Side-chain changes in a minibinder against a CENP-V/GFA domain-containing protein

The surface that this binder covers on its target, a CENP-V/GFA domain-containing protein, is made mostly of loops, with short pieces of helix and strand. It includes acidic side chains, aromatic rings and a polar stretch near the C-terminus. The binder, 87 residues long, meets it with strands, loops and a helix. Every structure and binding outcome described here comes from prediction, and none has been measured.

Target sequence: MNATPDIVAAAQERSGGCLCGRIRFTVKGPAVYPHTCSCPHCQKLGGGPMMWWAGFAPDGVTWTNGVEPTWFETFPGEAKRGFCPDCGSRLAAIDSDVPELGIVVTALDNTSGADLVPVNQSFRDNNVRWLPQVPDTQKKSPVG

Starting binder sequence: MAILEITRWRDEGSGRLILEVRVGNSVAKAIARDLESLEKALRRILRKGFANLPNEPARLVRIEADNPEAYRLLEKIAEAEGFRVIE

Here is the predicted structure of the unmutated complex.
């Protein structure tokens, strides 16, 4: 009968939070532009060779414990990254020119949704040599 | 000599306009839906991952864009960040 339940499930509500449980959240709707990033900011902030990001509509994001992340500006007035001040977990990103709220995918309780599979690794040359790079699966639209 | 390639293109899967900066296998991408976001995204990308490119001989860049207004803006920003635009 139905052969694609994962697509329908990815449109539903998902939950997540920090390691210590102080900050919890839910997101609604599908992920936008799931990708990894190995830029120097992501490596230093995340403490690993890459961070895994996905965007969600901001009106679908709820901080369910009533505590929002603490924000660190990586570019003053333009870009900030949210974390739990108690446990250090990286949770979110806001760029002033991007409509979606970025969520660290590993902060989600369940990371298996098809719409979370990375389509690109940004700054892939900063990846470590012992780890394969994430494939680029994005395609250009025919314009003409 | 490394030539940086800056392009803006439409992603078939999401329909979003993508700013891409590439030299060899080094690639950075960002969503850049309008001219203001294009300027901010390009500047942030260049300062995050390409600020350490050698100045000698020159930092060279080739630009392709989906329209002339985007092309001229990318050219202006690249030049302001110390790159020389080539064909």
């Amino acid at each position: 009968m139905n052969a694609t339940p994962d697509i329908v499930a990815a449109a539903q509500e998902r939950s997540g939070g920090c390691l210590c449980g102080r900050i919890r959240f839910t997101v609604k709707g599908p992920a936008v532009y799931p990708h990894t990033c190995s830029c120097p900011h992501c490596q230093k902030l995340g403490g690993g060779p890459m961070m895994w990001w996905a965007g969600f509509a901001p009106d679908g994001v709820t901080w369910t414990n009533g505590v929002e992340p603490t924000w660190f500006e990586t570019f003053p007035g333009e870009a900030k990254r949210g974390f739990c001040p108690d446990c250090g977990s990286r949770l979110a990103a806001i760029d002033s020119d991007v409509p979606e709220l970025g969520i660290v995918v590993t902060a989600l309780d369940n990371t298996s949704g098809a719409d979370l599979v990375p389509v690109n690794q940004s700054f892939r040359d900063n990846n470590v040599r012992w780890l394969p790079q994430v494939p680029d699966t994005q395609k250009k639209s025919p314009v003409g | 000599m490394a030539i940086l390639e800056i392009t803006r293109w439409r992603d078939e899967g999401s329909g979003r306009l993508i700013l891409e900066v590439r030299v060899g296998n080094s690639v950075a991408k960002a969503i850049a839906r309008d001219l203001e976001s294009l300027e901010k995204a390009l500047r942030r990308i260049l300062r995050k991952g390409f600020a350490n490119l050698p100045n000698e001989p020159a930092r060279l860049v080739r630009i392709e864009a989906d329209n002339p207004e985007a092309y001229r803006l990318l050219e202006k920003i690249a030049e302001a960040e110390g790159f020389r635009v080539i064909e």

Each variant makes one change to the binder and is compared with the running best, which at first is the starting design.

The first change, K48E in the binder's first helix, is expected to reduce affinity sharply. The lysine lies against target C39, H41, F75 and F123, whereas the glutamate variant cannot be placed reliably on the target. Shortening the side chain and reversing its charge may both matter.

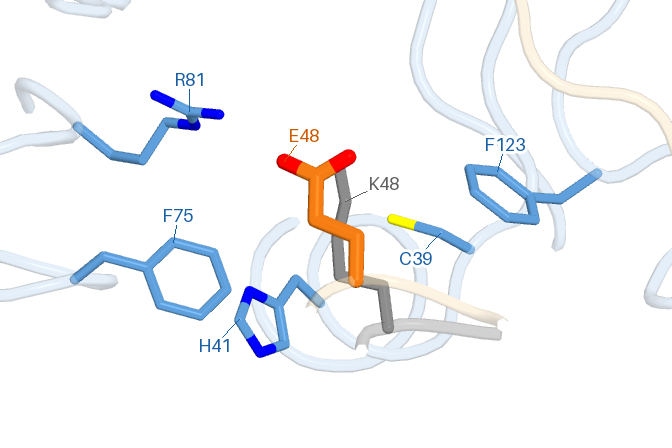
K48E beside target C39, H41, F75, R81 and F123, with the old side chain gray, the new one orange and the target's residues blue. Only one of the repeated predictions is pictured each time, with dashes for its possible hydrogen bonds; the text counts only contacts that most of the models share.

With F50R, in a binder loop, predicted affinity is about the same. The phenylalanine rests against target F123, while the arginine finds no lasting partner. Contacts also shift along the binder's first strand, so the ring is either dispensable or compensated for.

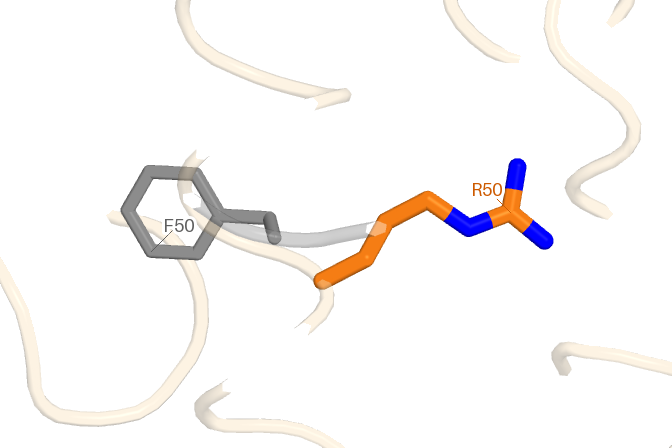
F50R, with the old binder laid onto the new pose and no target residue near enough to draw.

R43K, in the first helix, leaves predicted affinity essentially unchanged. The arginine's salt bridge to target E78 disappears, and the shorter lysine makes no consistent contact. Binder R44 also pairs with E78, which may make the lost bridge redundant.

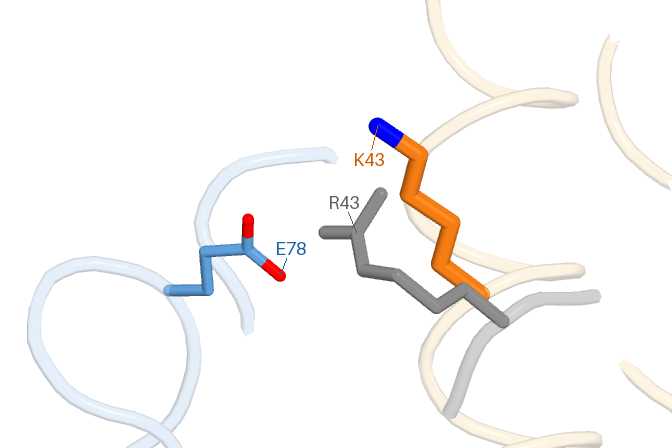
R43K shown with target E78.

Predicted affinity decreases with E12W, in the loop after the first strand. Both residues form a backbone hydrogen bond with target K139, and the tryptophan also reaches target S141 and P142. Elsewhere some contacts form and others break, including the hydrogen bond from binder K40 to target S96. Covering more of the target's tail apparently does not pay for the rearrangement.

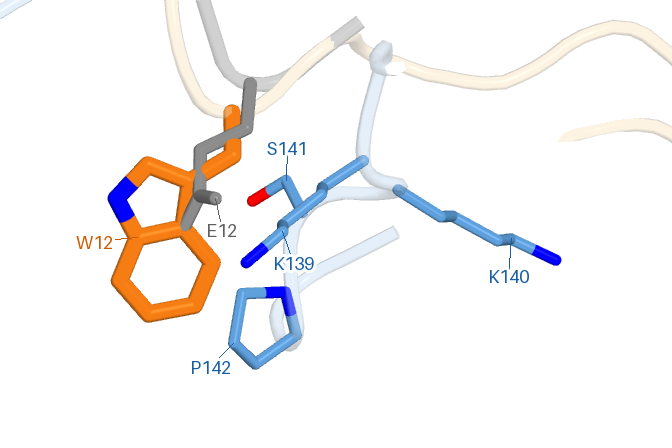
E12W beside target K139, K140, S141 and P142.

A28F, in the third strand, brings a large decrease in predicted affinity. The alanine sits against target F123, right where binder V27 makes a backbone hydrogen bond to that same residue. With phenylalanine, no convincing complex emerges, probably because a ring cannot fit where the two backbones run so close.

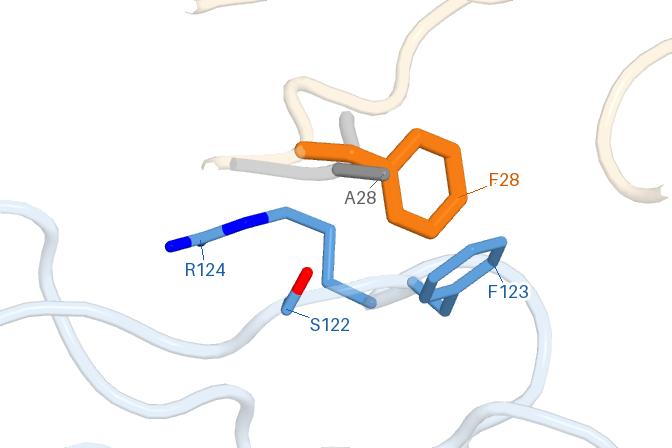
A28F laid onto the earlier design's pose, with target S122, F123 and R124.

E12R is expected to reduce affinity. The arginine keeps the glutamate's contacts with target K139, so the local picture does not explain the result. Farther away, binder N25 gains contacts, but the bridge from binder R44 to target E78 is lost. So is the bond from binder K40 to target S96, as with tryptophan.

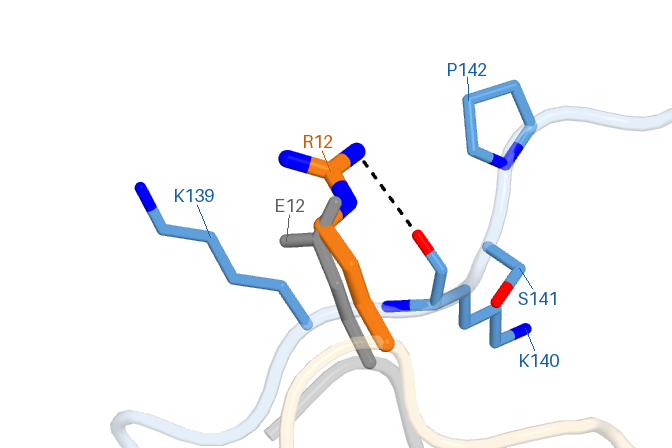
E12R beside target K139, K140, S141 and P142.

With K48W, predicted affinity decreases steeply. The lysine's fit against target C39, H41, F75 and F123 gives way to a complex too uncertain to interpret. Aromatic neighbors might seem to invite another ring, but a rigid indole probably cannot follow the path of a slim, flexible chain.

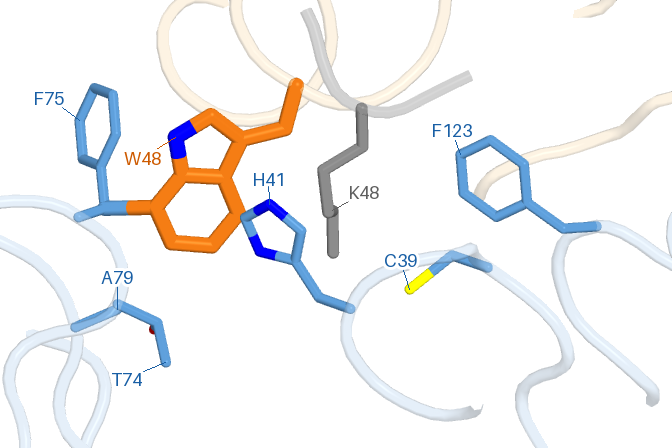
K48W among target C39, H41, T74, F75, A79 and F123.

A41R, in the first helix, has little effect on predicted affinity. The alanine only grazes target D97, while the arginine forms salt bridges with target D95 and D97. Binder K40 loses its own contact with D97, however, and exposed charge pairs often gain little over their interactions with water.

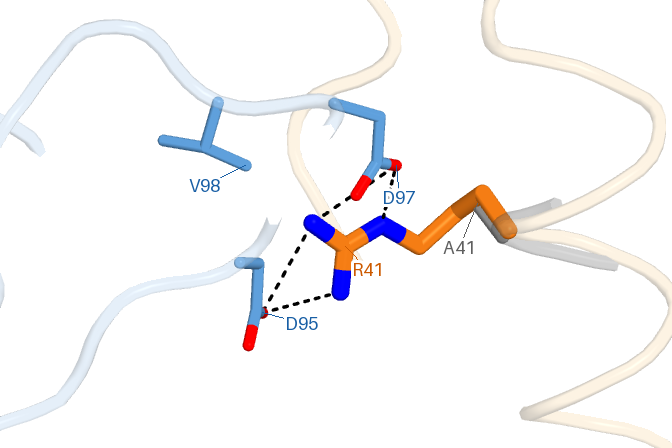
A41R shown with target D95, D97 and V98.

K48F is expected to reduce affinity. The phenylalanine still touches target F75 but gives up the lysine's contacts with C39, H41 and F123. The ring appears to use only one side of a site that lysine spans.

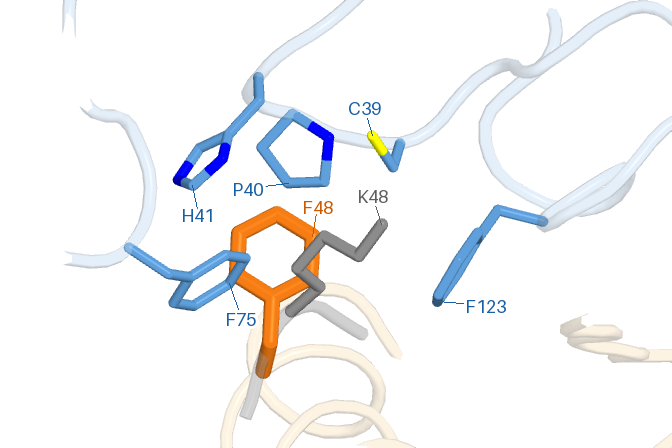
K48F among target C39, P40, H41, F75 and F123.

For W9R, in the first strand, predicted affinity decreases greatly. The tryptophan lies against Q138 and K140 in the target's tail, and the arginine variant has no dependable binding position. A broad ring likely gives those long side chains a surface to rest on, whereas arginine would bring a positive charge near K140.

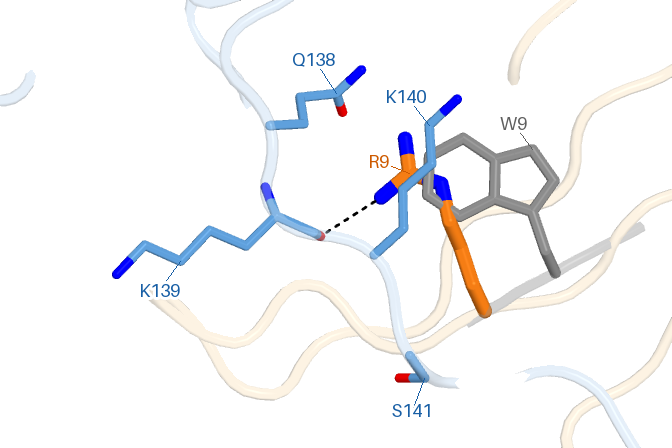
W9R beside target Q138, K139, K140 and S141.

A28W is expected to reduce affinity by a wide margin. Alanine's small methyl group meets target F123, and with tryptophan in its place the binder no longer docks convincingly. This supports the idea that there is little room beside the paired backbones.

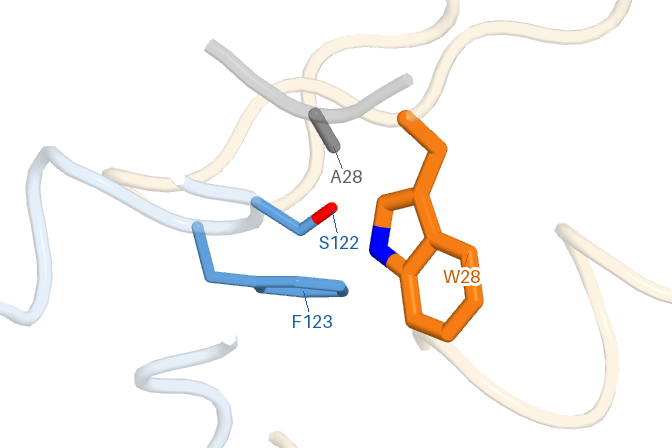
A28W shown with target S122 and F123.

Predicted affinity holds steady with R10Q, in the first strand. Glutamine touches target S141 and keeps the backbone hydrogen bond to it, just as arginine does. A contact made through the main chain can often survive a new side chain.

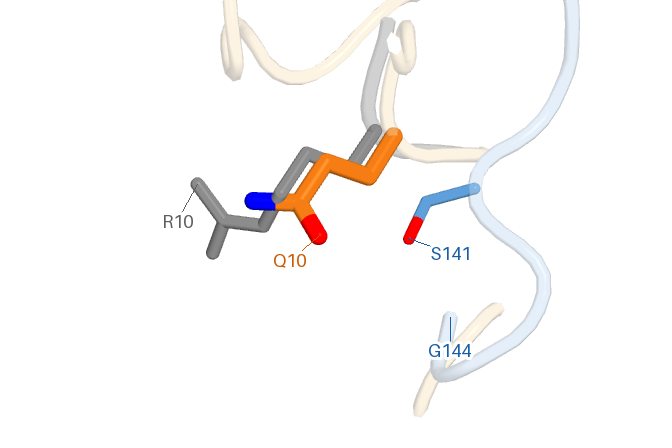
R10Q beside target S141 and G144.

G49F, in the loop after the first helix, makes no appreciable difference to predicted affinity. The glycine scarcely reaches target F123, and the phenylalanine settles against it, while binder V27 loses contact with target R124. As with F50R, a ring in this loop seems to count for little.

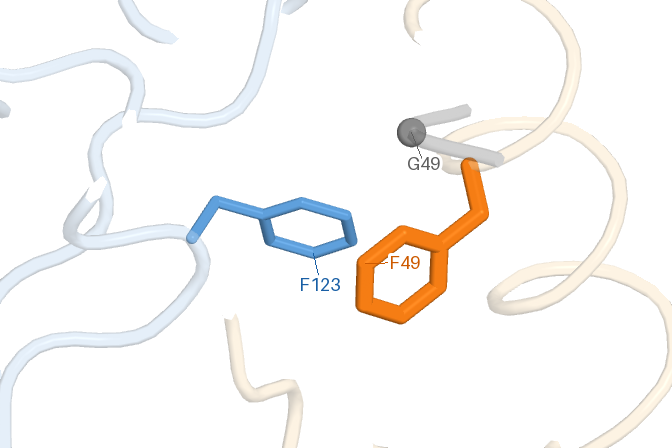
G49F shown with target F123.

With A28L, predicted affinity decreases sharply. The alanine's close fit against target F123 is replaced by no trustworthy arrangement at all. Leucine is not aromatic, yet it fares like phenylalanine and tryptophan, which points to bulk as the shared problem.

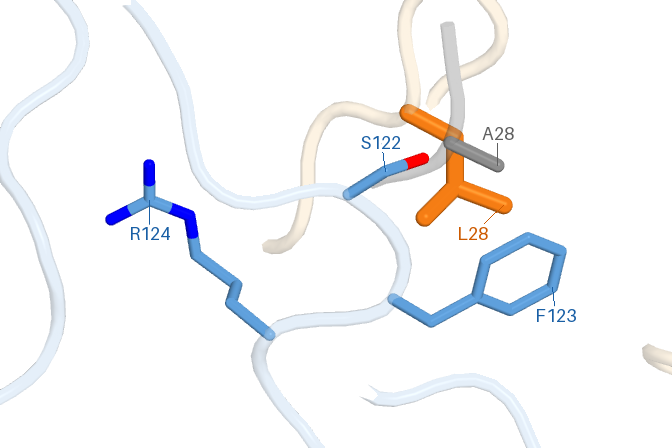
A28L laid onto the earlier design's pose, with target S122, F123 and R124.

A41L leaves predicted affinity about where it is. Like alanine, leucine only brushes target D97, and a hydrocarbon side chain has little to offer a carboxylate. The starting design is still the running best.

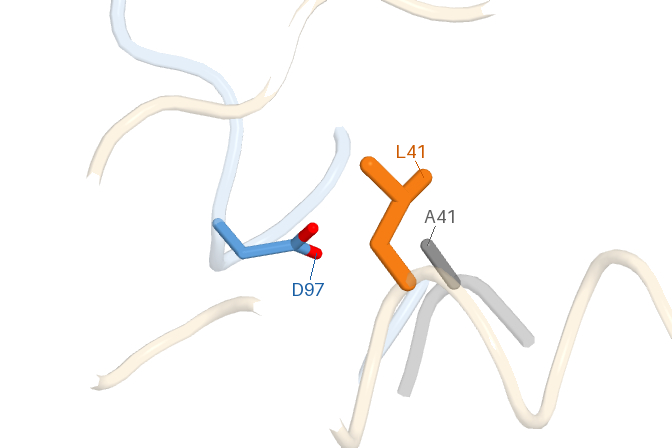
A41L shown with target D97.

S26D, in the third strand, is expected to enhance affinity. The serine simply touches target D125. The aspartate keeps that contact, adds target F123 and forms hydrogen bonds to the backbone of target R124 and D125, while binder N52 gains a hydrogen bond to D125. R124 and D125 begin a short helix, where free backbone NH groups suit a carboxylate, and this capping plausibly outweighs the nearby negative charge of D125. The change is carried forward into the running best.

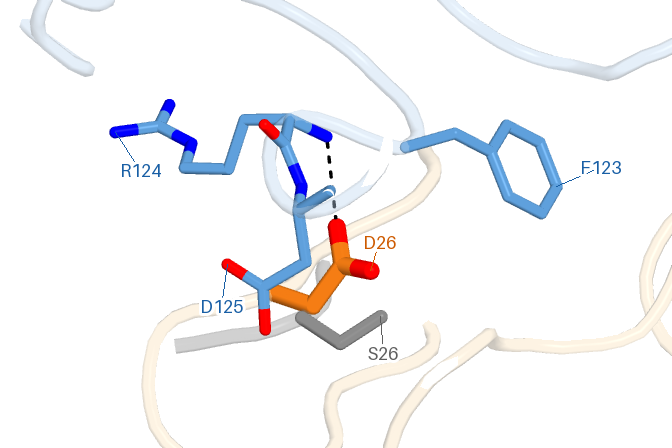
S26D beside target F123, R124 and D125.

When K48E is made on the design carrying S26D, predicted affinity decreases. This time the complex can be interpreted: glutamate keeps target F75 and F123, and forms a salt bridge with target R81, whose charge matches the lysine's. But it loses target C39 and H41 and approaches the acidic target D95. Those costs seem to exceed the value of the bridge.

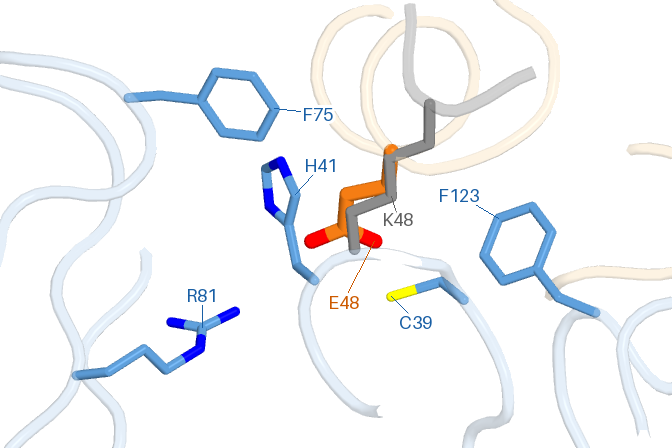
K48E among target C39, H41, F75, R81 and F123.

K48S is expected to reduce affinity. Serine removes the positive charge near target R81, but it touches only target F123, leaving C39, H41 and F75 behind. Every replacement here that yields an interpretable complex loses C39 and H41, suggesting that lysine's reach is what matters.

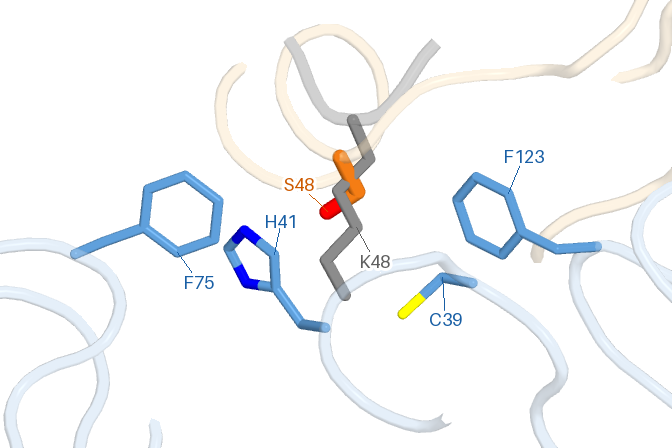
K48S among target C39, H41, F75 and F123.

With R16I, in the second strand, predicted affinity increases. The arginine lies against target V32 and bridges to target E100, whereas isoleucine only skims V32. Elsewhere, binder D11 meets target Q138, binder N25 gains a hydrogen bond with target R124, and binder E20 is no longer close to the like-charged target D136, although binder R22 now nears R124. The local contacts do not explain the gain, but a beta-branched residue may steady the strand. This change is kept too.

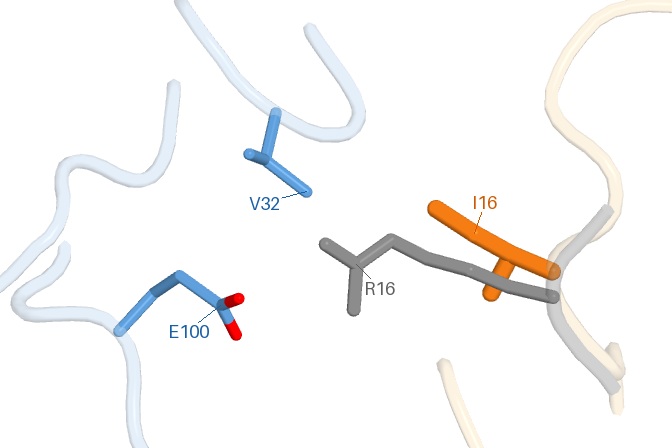
R16I shown with target V32 and E100.

The best design overall carries S26D and R16I. Its predicted affinity is far higher than that of the starting design, and its interface is modelled with confidence.

Final binder sequence: MAILEITRWRDEGSGILILEVRVGNDVAKAIARDLESLEKALRRILRKGFANLPNEPARLVRIEADNPEAYRLLEKIAEAEGFRVIE

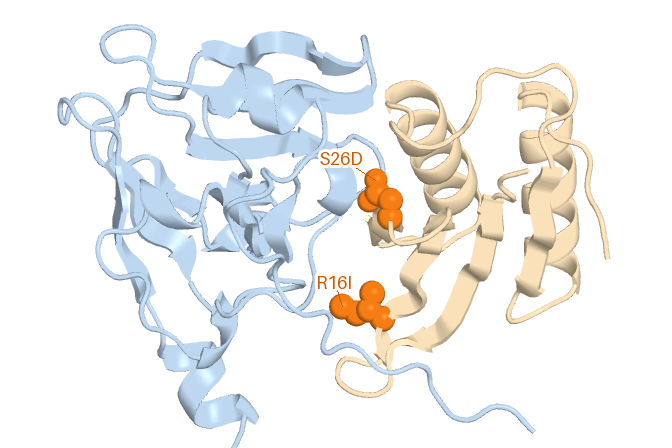
The whole final complex, with the target pale blue, the binder pale orange and the side chains changed by S26D and R16I as orange spheres.

Against this target, the predictions favor a binder whose third strand runs close to target F123. Binder V27 supplies the backbone pairing, position 28 stays as small as alanine, and an aspartate at 26 meets the backbone of target R124 and D125. They also favor a long, flexible lysine at binder position 48, spanning target C39, H41, F75 and F123, and a tryptophan at 9 against target Q138 and K140. Isoleucine is preferred to arginine at binder position 16, and glutamate to tryptophan or arginine at 12, for less certain reasons.

Binder positions 10, 41, 43, 49 and 50 tolerate the changes tried without a predicted gain. The changes to avoid are added bulk at 28, arginine at 9, and aromatic, short or acidic side chains at 48. Adding a salt bridge is not enough to raise predicted affinity in these variants, and the predictions appear to favor close fit and hydrogen bonds to the target's backbone.